Sequence changes in a nanobody against a bacterial PsbP C-terminal domain-containing protein

The target was a PsbP C-terminal domain-containing protein from bacteria.

Target, numbered sequentially: MKNIILLWPFLLLACSGQSSEQTPETRRSDSSAGSLTWEAPAGWVEESPSSPMRKAQFSLPRAENDTEDGSVVLFHFPGGGSAQANLQRWYGQFKQPDGRSSADVADIKQSTVNGLKQTTVELTGTFLFKQNMMSQNATEKPNFKMLAAVIETNSGPWFVKCVGPEKTVGKWQSSFDEFLATLKM

Starting design, a nanobody, also numbered sequentially: QVQLVETGGGLVQAGGSLRLSCAASGRTSSLKYMAWFRQAPGTEREFVALISIDGRTDYADSVKGRFVISRDNDKNMAYLQMNSLKSEDTAIYYCGALKYDGGFSDDVEDNVDYWGQGTQVTVSS

Structures and binding outcomes alike were computed, by modelling each interface and scoring it, and none was measured.

The first variant carried Asn111→Ile, in CDR3. By the model's reckoning it was a far weaker binder than the starting design, which remained the best design so far. The original Asn111 made only slight contact with the target's Phe77. No reliable placement was obtained for the isoleucine, and an apolar side chain near a phenylalanine is not an obvious fault, so the contacts do not explain the size of the predicted loss.

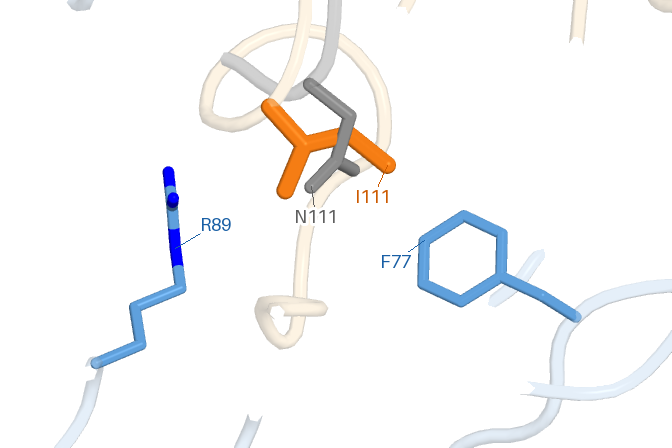
Close-up of Asn111→Ile (old side chain gray, new one orange) near target residues Phe77 and Arg89 (blue). Here and below, any dashes link polar atoms that lie close in one sampled model; some don't hold up in repeat predictions, and the text doesn't count them.

The next variant combined Gly102→Ser and Phe104→Tyr, both in CDR3. Our model suggested that the pair hindered recognition of the target, and neither mutation was kept. Gly102 had lightly touched the target's Ala85 and Arg89. Phe104 had packed against target residues Phe77, Gly80, Gly81 and Phe159, while its backbone hydrogen-bonded to Asn86. The variant's own contacts could not be modelled dependably. Tyrosine's added hydroxyl may have suited this largely apolar pocket poorly, though the serine could equally have contributed.

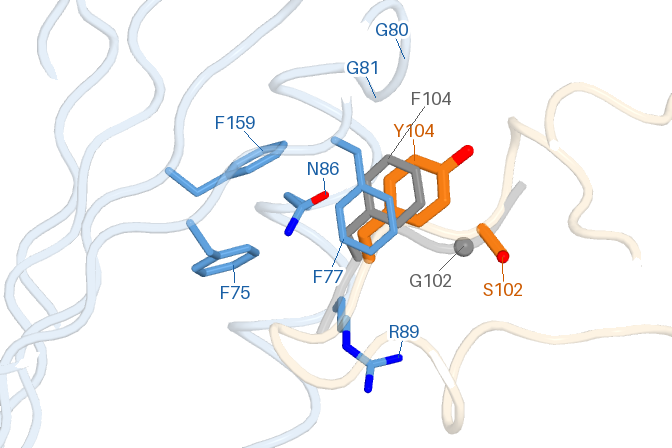
Close-up of Phe104→Tyr and Gly102→Ser, with target residues including Phe77, Asn86, Arg89 and Phe159.

A triple variant followed: Leu50→Met in CDR2, with Asp106→Leu and Asn111→Phe in CDR3. Under these mutations, binding to the target was predicted to be much worse, and the starting design stayed in place. Leu50 had packed on the target's Met53, Phe77 and Pro78. Asp106 had formed a salt bridge with the target's Arg54, packed on Arg54, Val73 and Phe75, and hydrogen-bonded to Ser51 through its backbone. Leucine has no charge to offer Arg54, which was probably one cost. With three mutations and no trustworthy pose, the blame cannot be divided.

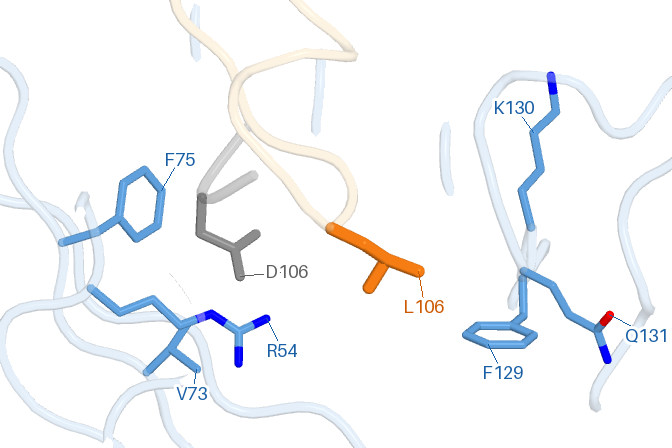
Close-up of Asp106→Leu, the variant laid onto the earlier design's pose, with target residues including Arg54, Val73 and Phe75.

Tyr33→Leu in CDR1 was then paired with Asp106→Tyr in CDR3. The combination seemed to hurt predicted binding severely, and it was set aside. Tyr33 had packed on the target's Phe77, and its side chain had hydrogen-bonded to the backbone of Pro78 and Gly80. Leucine cannot make such hydrogen bonds, and a tyrosine at 106 lacks the negative charge that had paired with Arg54. Either loss could have mattered; the model settled on no dependable interface that would separate them.

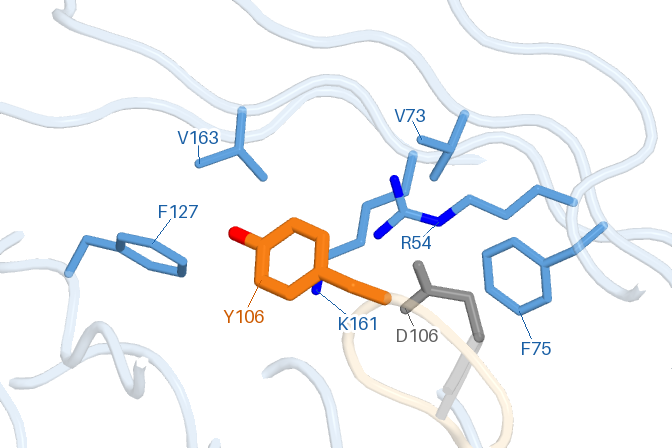
Close-up of Asp106→Tyr, with target residues including Arg54, Val73 and Phe75.

Two CDR3 mutations, Phe104→Leu and Asp110→Glu, made up the next variant. It was expected to bind the target more avidly than the starting design, and it became the best design so far. Leu104 kept its packing on the target's Phe77 and its backbone hydrogen bond to Asn86, but gave up the contacts with Gly80, Gly81 and Phe159. Asp110 had only grazed the target's Met133, whereas Glu110 formed a salt bridge with Arg89. The longer acidic side chain probably helped, although the two mutations were not tested apart.

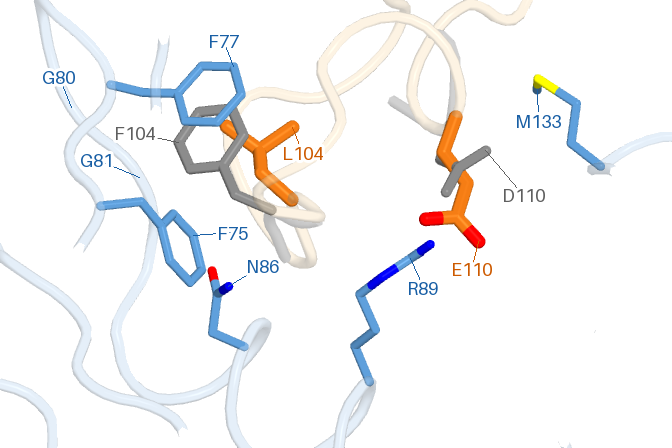
Close-up of Phe104→Leu and Asp110→Glu, with target residues including Phe77, Asn86, Arg89 and Met133.

Arg56→Gly, in CDR2, was made alone on that design. By the model's reckoning this variant was a stronger binder than the best design so far, and the glycine was carried forward. Arg56 had packed on the target's Pro78 and Gly79; Gly56 only brushed Pro78, while the binder's Tyr33 now packed on Pro78 as well. Removing a bulky charged side chain that had no acidic partner in the modelled interface may have let the neighboring tyrosine settle more closely.

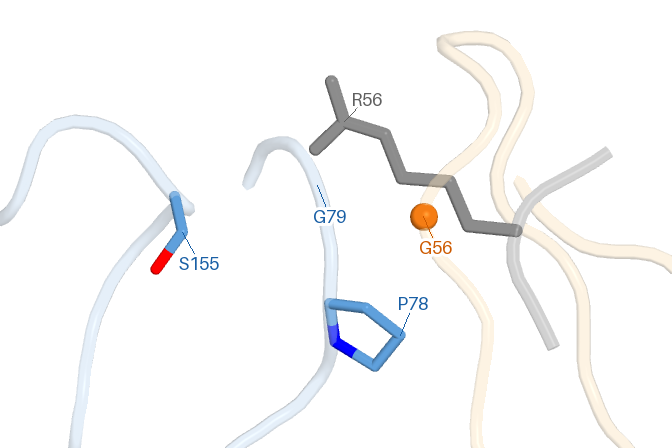
Close-up of Arg56→Gly, with target residues Pro78, Gly79 and Ser155.

Asp106→Asn, again in CDR3, was also tested alone. Our model suggested that it strongly hindered recognition of the target, so Asp106 was retained. The aspartate had been joined to the target's Arg54 by a salt bridge, had packed on Arg54 and Phe75, and had hydrogen-bonded to Ser51 through its backbone. Asparagine is nearly the same size but neutral, so the missing charge is the likeliest cause, even though the variant's interface was too uncertain to read.

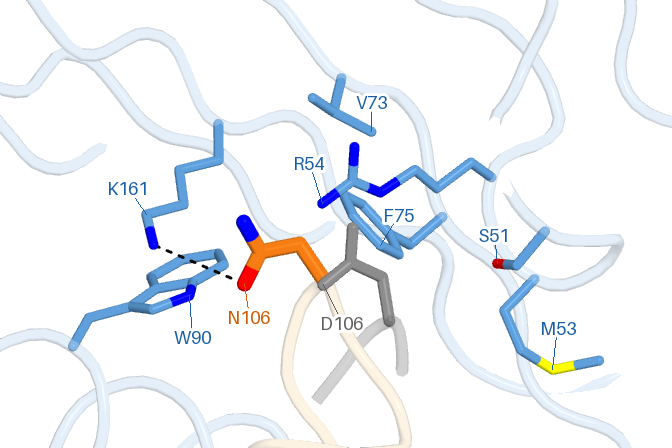
Close-up of Asp106→Asn, with target residues including Ser51, Arg54 and Phe75.

The following variant joined Ser105→Ile to Glu110→Asp, both in CDR3. Under this pair, binding to the target was predicted to be far worse, and the best design so far was unchanged. Ser105 had touched the target's Phe75, Phe77 and Arg89 only lightly, while Glu110 had held the salt bridge with Arg89. The shorter aspartate had made no such bridge in the starting design, so its loss here was a probable cost. How much the isoleucine added is unknown, as no firm pose emerged.

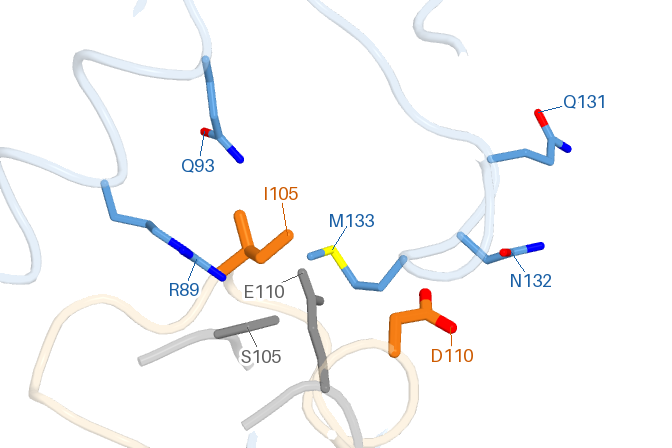
Close-up of Ser105→Ile and Glu110→Asp, with target residues including Arg89, Asn132 and Met133.

Asp58→Val in CDR2 and Asp106→Pro in CDR3 were then combined. Together they seemed not to matter for predicted binding, and they were not adopted. Asp58 had packed on the target's Met53 and formed a salt bridge with Lys55; Val58 instead packed on Pro52, Met53 and Pro78. Pro106 kept the backbone hydrogen bond to Ser51 and packed on Arg54, Val73 and Phe75. The binder's Asp107 now formed a salt bridge with Arg54, which may have made up for the charge lost at 106. Elsewhere, the side chain of Lys32 gained a hydrogen bond to the backbone of Gly79 and Leu50 gained packing on Met53, while Tyr33 lost its packing on Pro78.

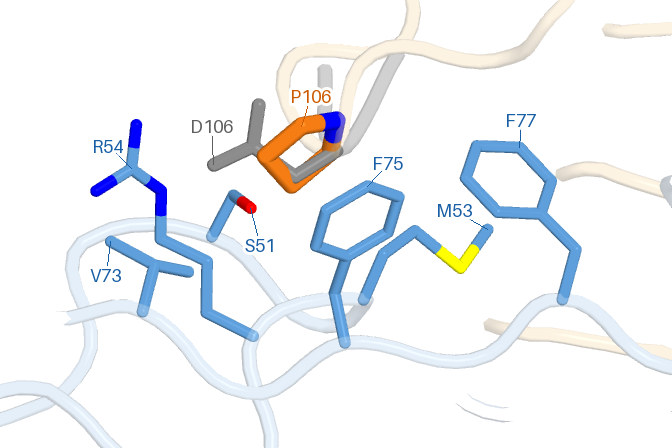
Close-up of Asp106→Pro, with target residues including Ser51, Arg54, Val73 and Phe75.

Leu31→Ile in CDR1 and Leu98→Ile in CDR3 came next. The double mutant was predicted to bind the target more avidly than the best design so far, and it took that place. The contacts do not account for this: residue 31 had no steady contact with the target before or after, and residue 98 went from a faint touch on Phe77 to none.

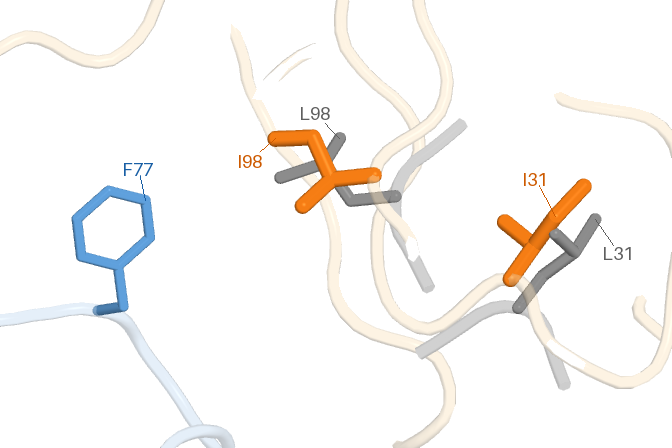
Close-up of Leu98→Ile and Leu31→Ile, with target residue Phe77.

Asp58→Val was next examined on its own. By the model's reckoning, this variant was as good a binder as the best design so far, which was left as it stood. Val58 again exchanged the salt bridge with the target's Lys55 for packing on Pro52, Met53 and Pro78. Leu50 gained packing on Met53, and Tyr33 lost packing on Gly80. The added apolar contact probably offset the lost charge pair.

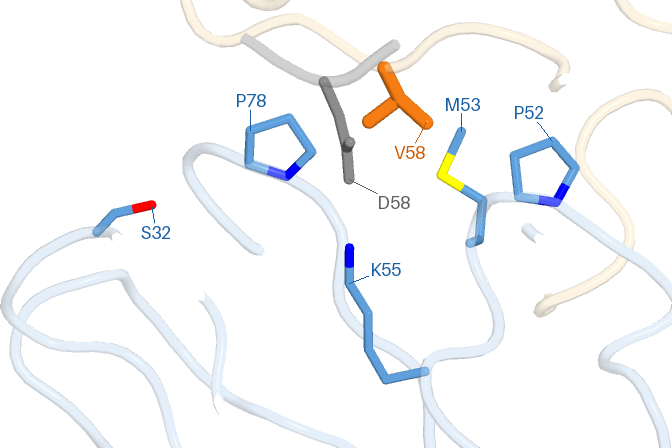
Close-up of Asp58→Val, with target residues including Pro52, Met53, Lys55 and Pro78.

Another variant put Gly56→Phe in CDR2 together with Leu104→Ile in CDR3. Our model suggested that the two strongly hindered recognition of the target, and both were dropped. Phe56 packed on the target's Pro78 and Gly79, and Ile104 kept the contacts of Leu104, with Phe77 and the backbone of residue 104's partner Asn86. The whole binder shifted, however: Tyr33 lost packing on Gly80, while Glu109 and Glu110 moved against Met133. The bulk of phenylalanine at 56 may have forced the shift, but the isoleucine cannot be excluded.

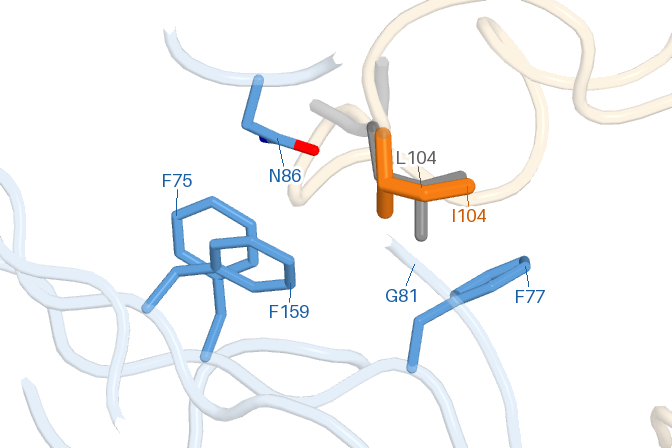
Close-up of Leu104→Ile, with target residues including Phe77, Asn86 and Phe159.

Asp58→Val and Asp106→Pro then returned, joined by Val108→Pro in CDR3. Under these three mutations, binding to the target was predicted to be better, and all were carried forward. Val58 and Pro106 made the same direct contacts as before, and Pro108 packed on the target's Met53 just as Val108 had. Asp107 again bridged to Arg54, plausibly replacing the charge of Asp106. Gly102 gained a backbone hydrogen bond to Arg89 and Glu110 packed on Met133, while Tyr100 lost a side-chain hydrogen bond to the backbone of Ser82. Proline 108 was the new element, but its effect was not isolated.

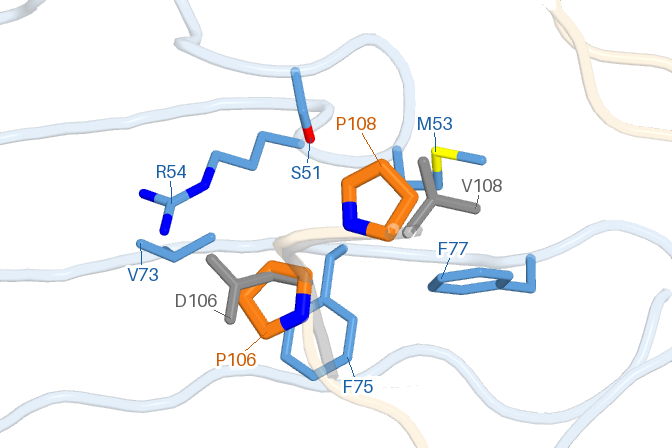
Close-up of Asp106→Pro and Val108→Pro, with target residues including Met53, Arg54, Val73 and Phe75.

Three more CDR3 mutations, Lys99→Arg, Tyr100→Glu and Asn111→Ile, were made together. They seemed to help predicted binding, and the variant became the best design so far. Residue 99 had no steady target contact in either form, and Tyr100's light touch on Gly81 and Ala85 disappeared. Ile111 packed on the target's Phe77, an apolar match that may have helped. The hydrogen bond from Gly102 to Arg89 and the packing of Glu110 on Met133 were lost. The same isoleucine had been predicted to be harmful in the starting design, so its value appears to depend on its surroundings.

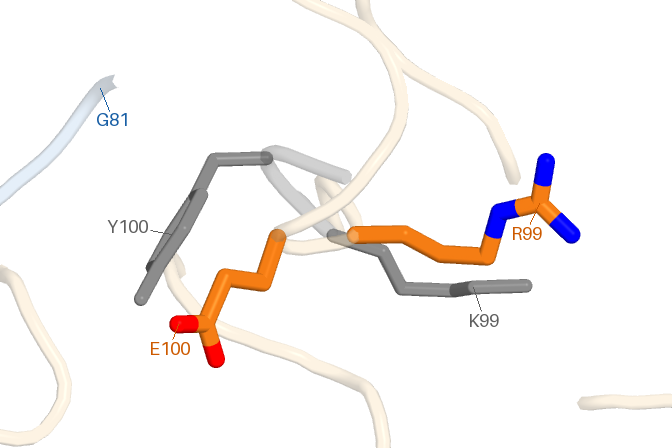
Close-up of Tyr100→Glu and Lys99→Arg, with target residue Gly81.

Tyr33→Thr in CDR1 was tried with Pro108→Val in CDR3. The double mutant was expected to bind the target less avidly than the best design so far, and it was rejected. Thr33 kept none of Tyr33's packing on the target's Phe77 or hydrogen bonds to the backbone of Pro78 and Gly80. Val108 still packed on Met53. Lys32 also lost its hydrogen bond to Gly79, and Pro106 its packing on Val73. The small, non-aromatic threonine is the likelier cause.

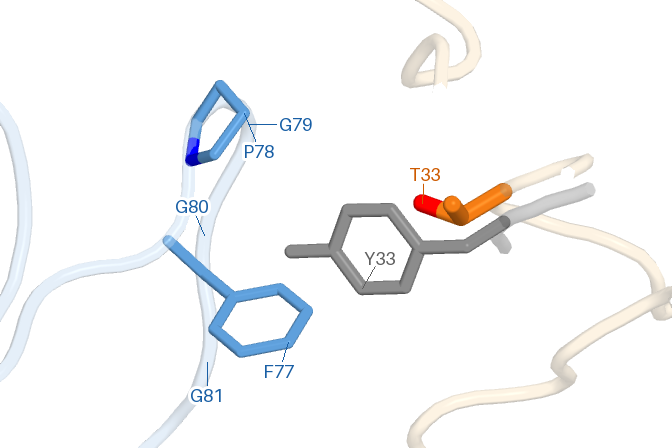
Close-up of Tyr33→Thr, with target residues including Phe77, Pro78 and Gly80.

The last variant held Asp101→Leu and Gly102→Trp, neighbors in CDR3. By the model's reckoning it was a weaker binder than the best design so far, and neither mutation was kept. Leu101 touched the target's Ala85 as faintly as Asp101 had, and Trp102 even gained a backbone hydrogen bond to Arg89. The listed contacts therefore do not explain the decline.

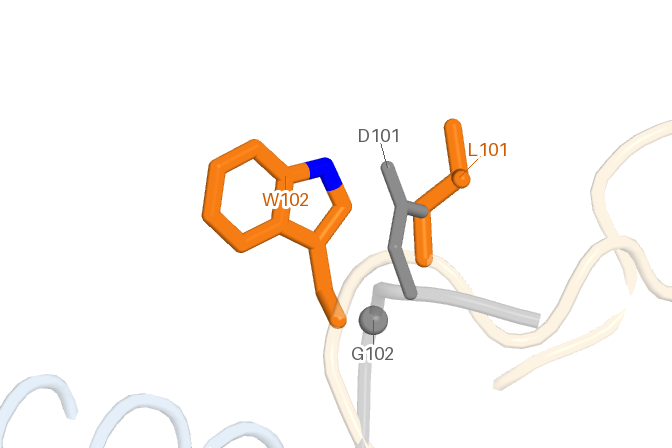
Close-up of Gly102→Trp and Asp101→Leu, with no target residue close enough to be drawn.

The best design overall was the one carrying Lys99→Arg, Tyr100→Glu and Asn111→Ile on top of the earlier accepted mutations, and it was predicted to bind far better than the starting design.

Final design: QVQLVETGGGLVQAGGSLRLSCAASGRTSSIKYMAWFRQAPGTEREFVALISIDGGTVYADSVKGRFVISRDNDKNMAYLQMNSLKSEDTAIYYCGAIREDGGLSPDPEEIVDYWGQGTQVTVSS

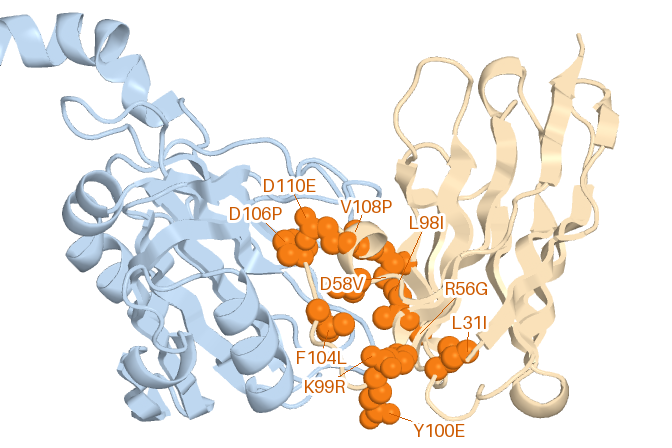
The whole final complex, with the target pale blue, the binder pale orange and the side chains that differ from the start shown as orange spheres.

Taken together, the predictions favored a binder that covers the target's apolar patch, formed by Pro52, Met53, Phe75, Phe77 and Pro78, and places acidic groups near Arg54 and Arg89. At position 33 they favored tyrosine, which offers both an aromatic ring and a hydrogen-bonding group; leucine and threonine each appeared in weaker variants, though never alone. Arg54 wanted a negative charge nearby. Asp106 supplied it at first, and neutral asparagine there was predicted to be very harmful by itself; proline was tolerated when Asp107 took over the salt bridge. At 110, glutamate looked better suited than aspartate to reaching Arg89, although both comparisons included a second mutation.

Apolar side chains suited positions 50, 58, 104 and 108, with valine at 58 performing no better than aspartate when tested alone. At 104, leucine was favored, while tyrosine and isoleucine occurred only in weaker combinations. Isoleucine at 111 was favored only in the later design. Position 56 should stay small: glycine alone improved on arginine, and a variant with phenylalanine fared badly. Glycine at 102 also looks worth keeping, since serine and tryptophan both came with predicted losses, again alongside other mutations. The main things to avoid are leaving Arg54 without an acidic partner, giving up Tyr33, and adding bulk at 56.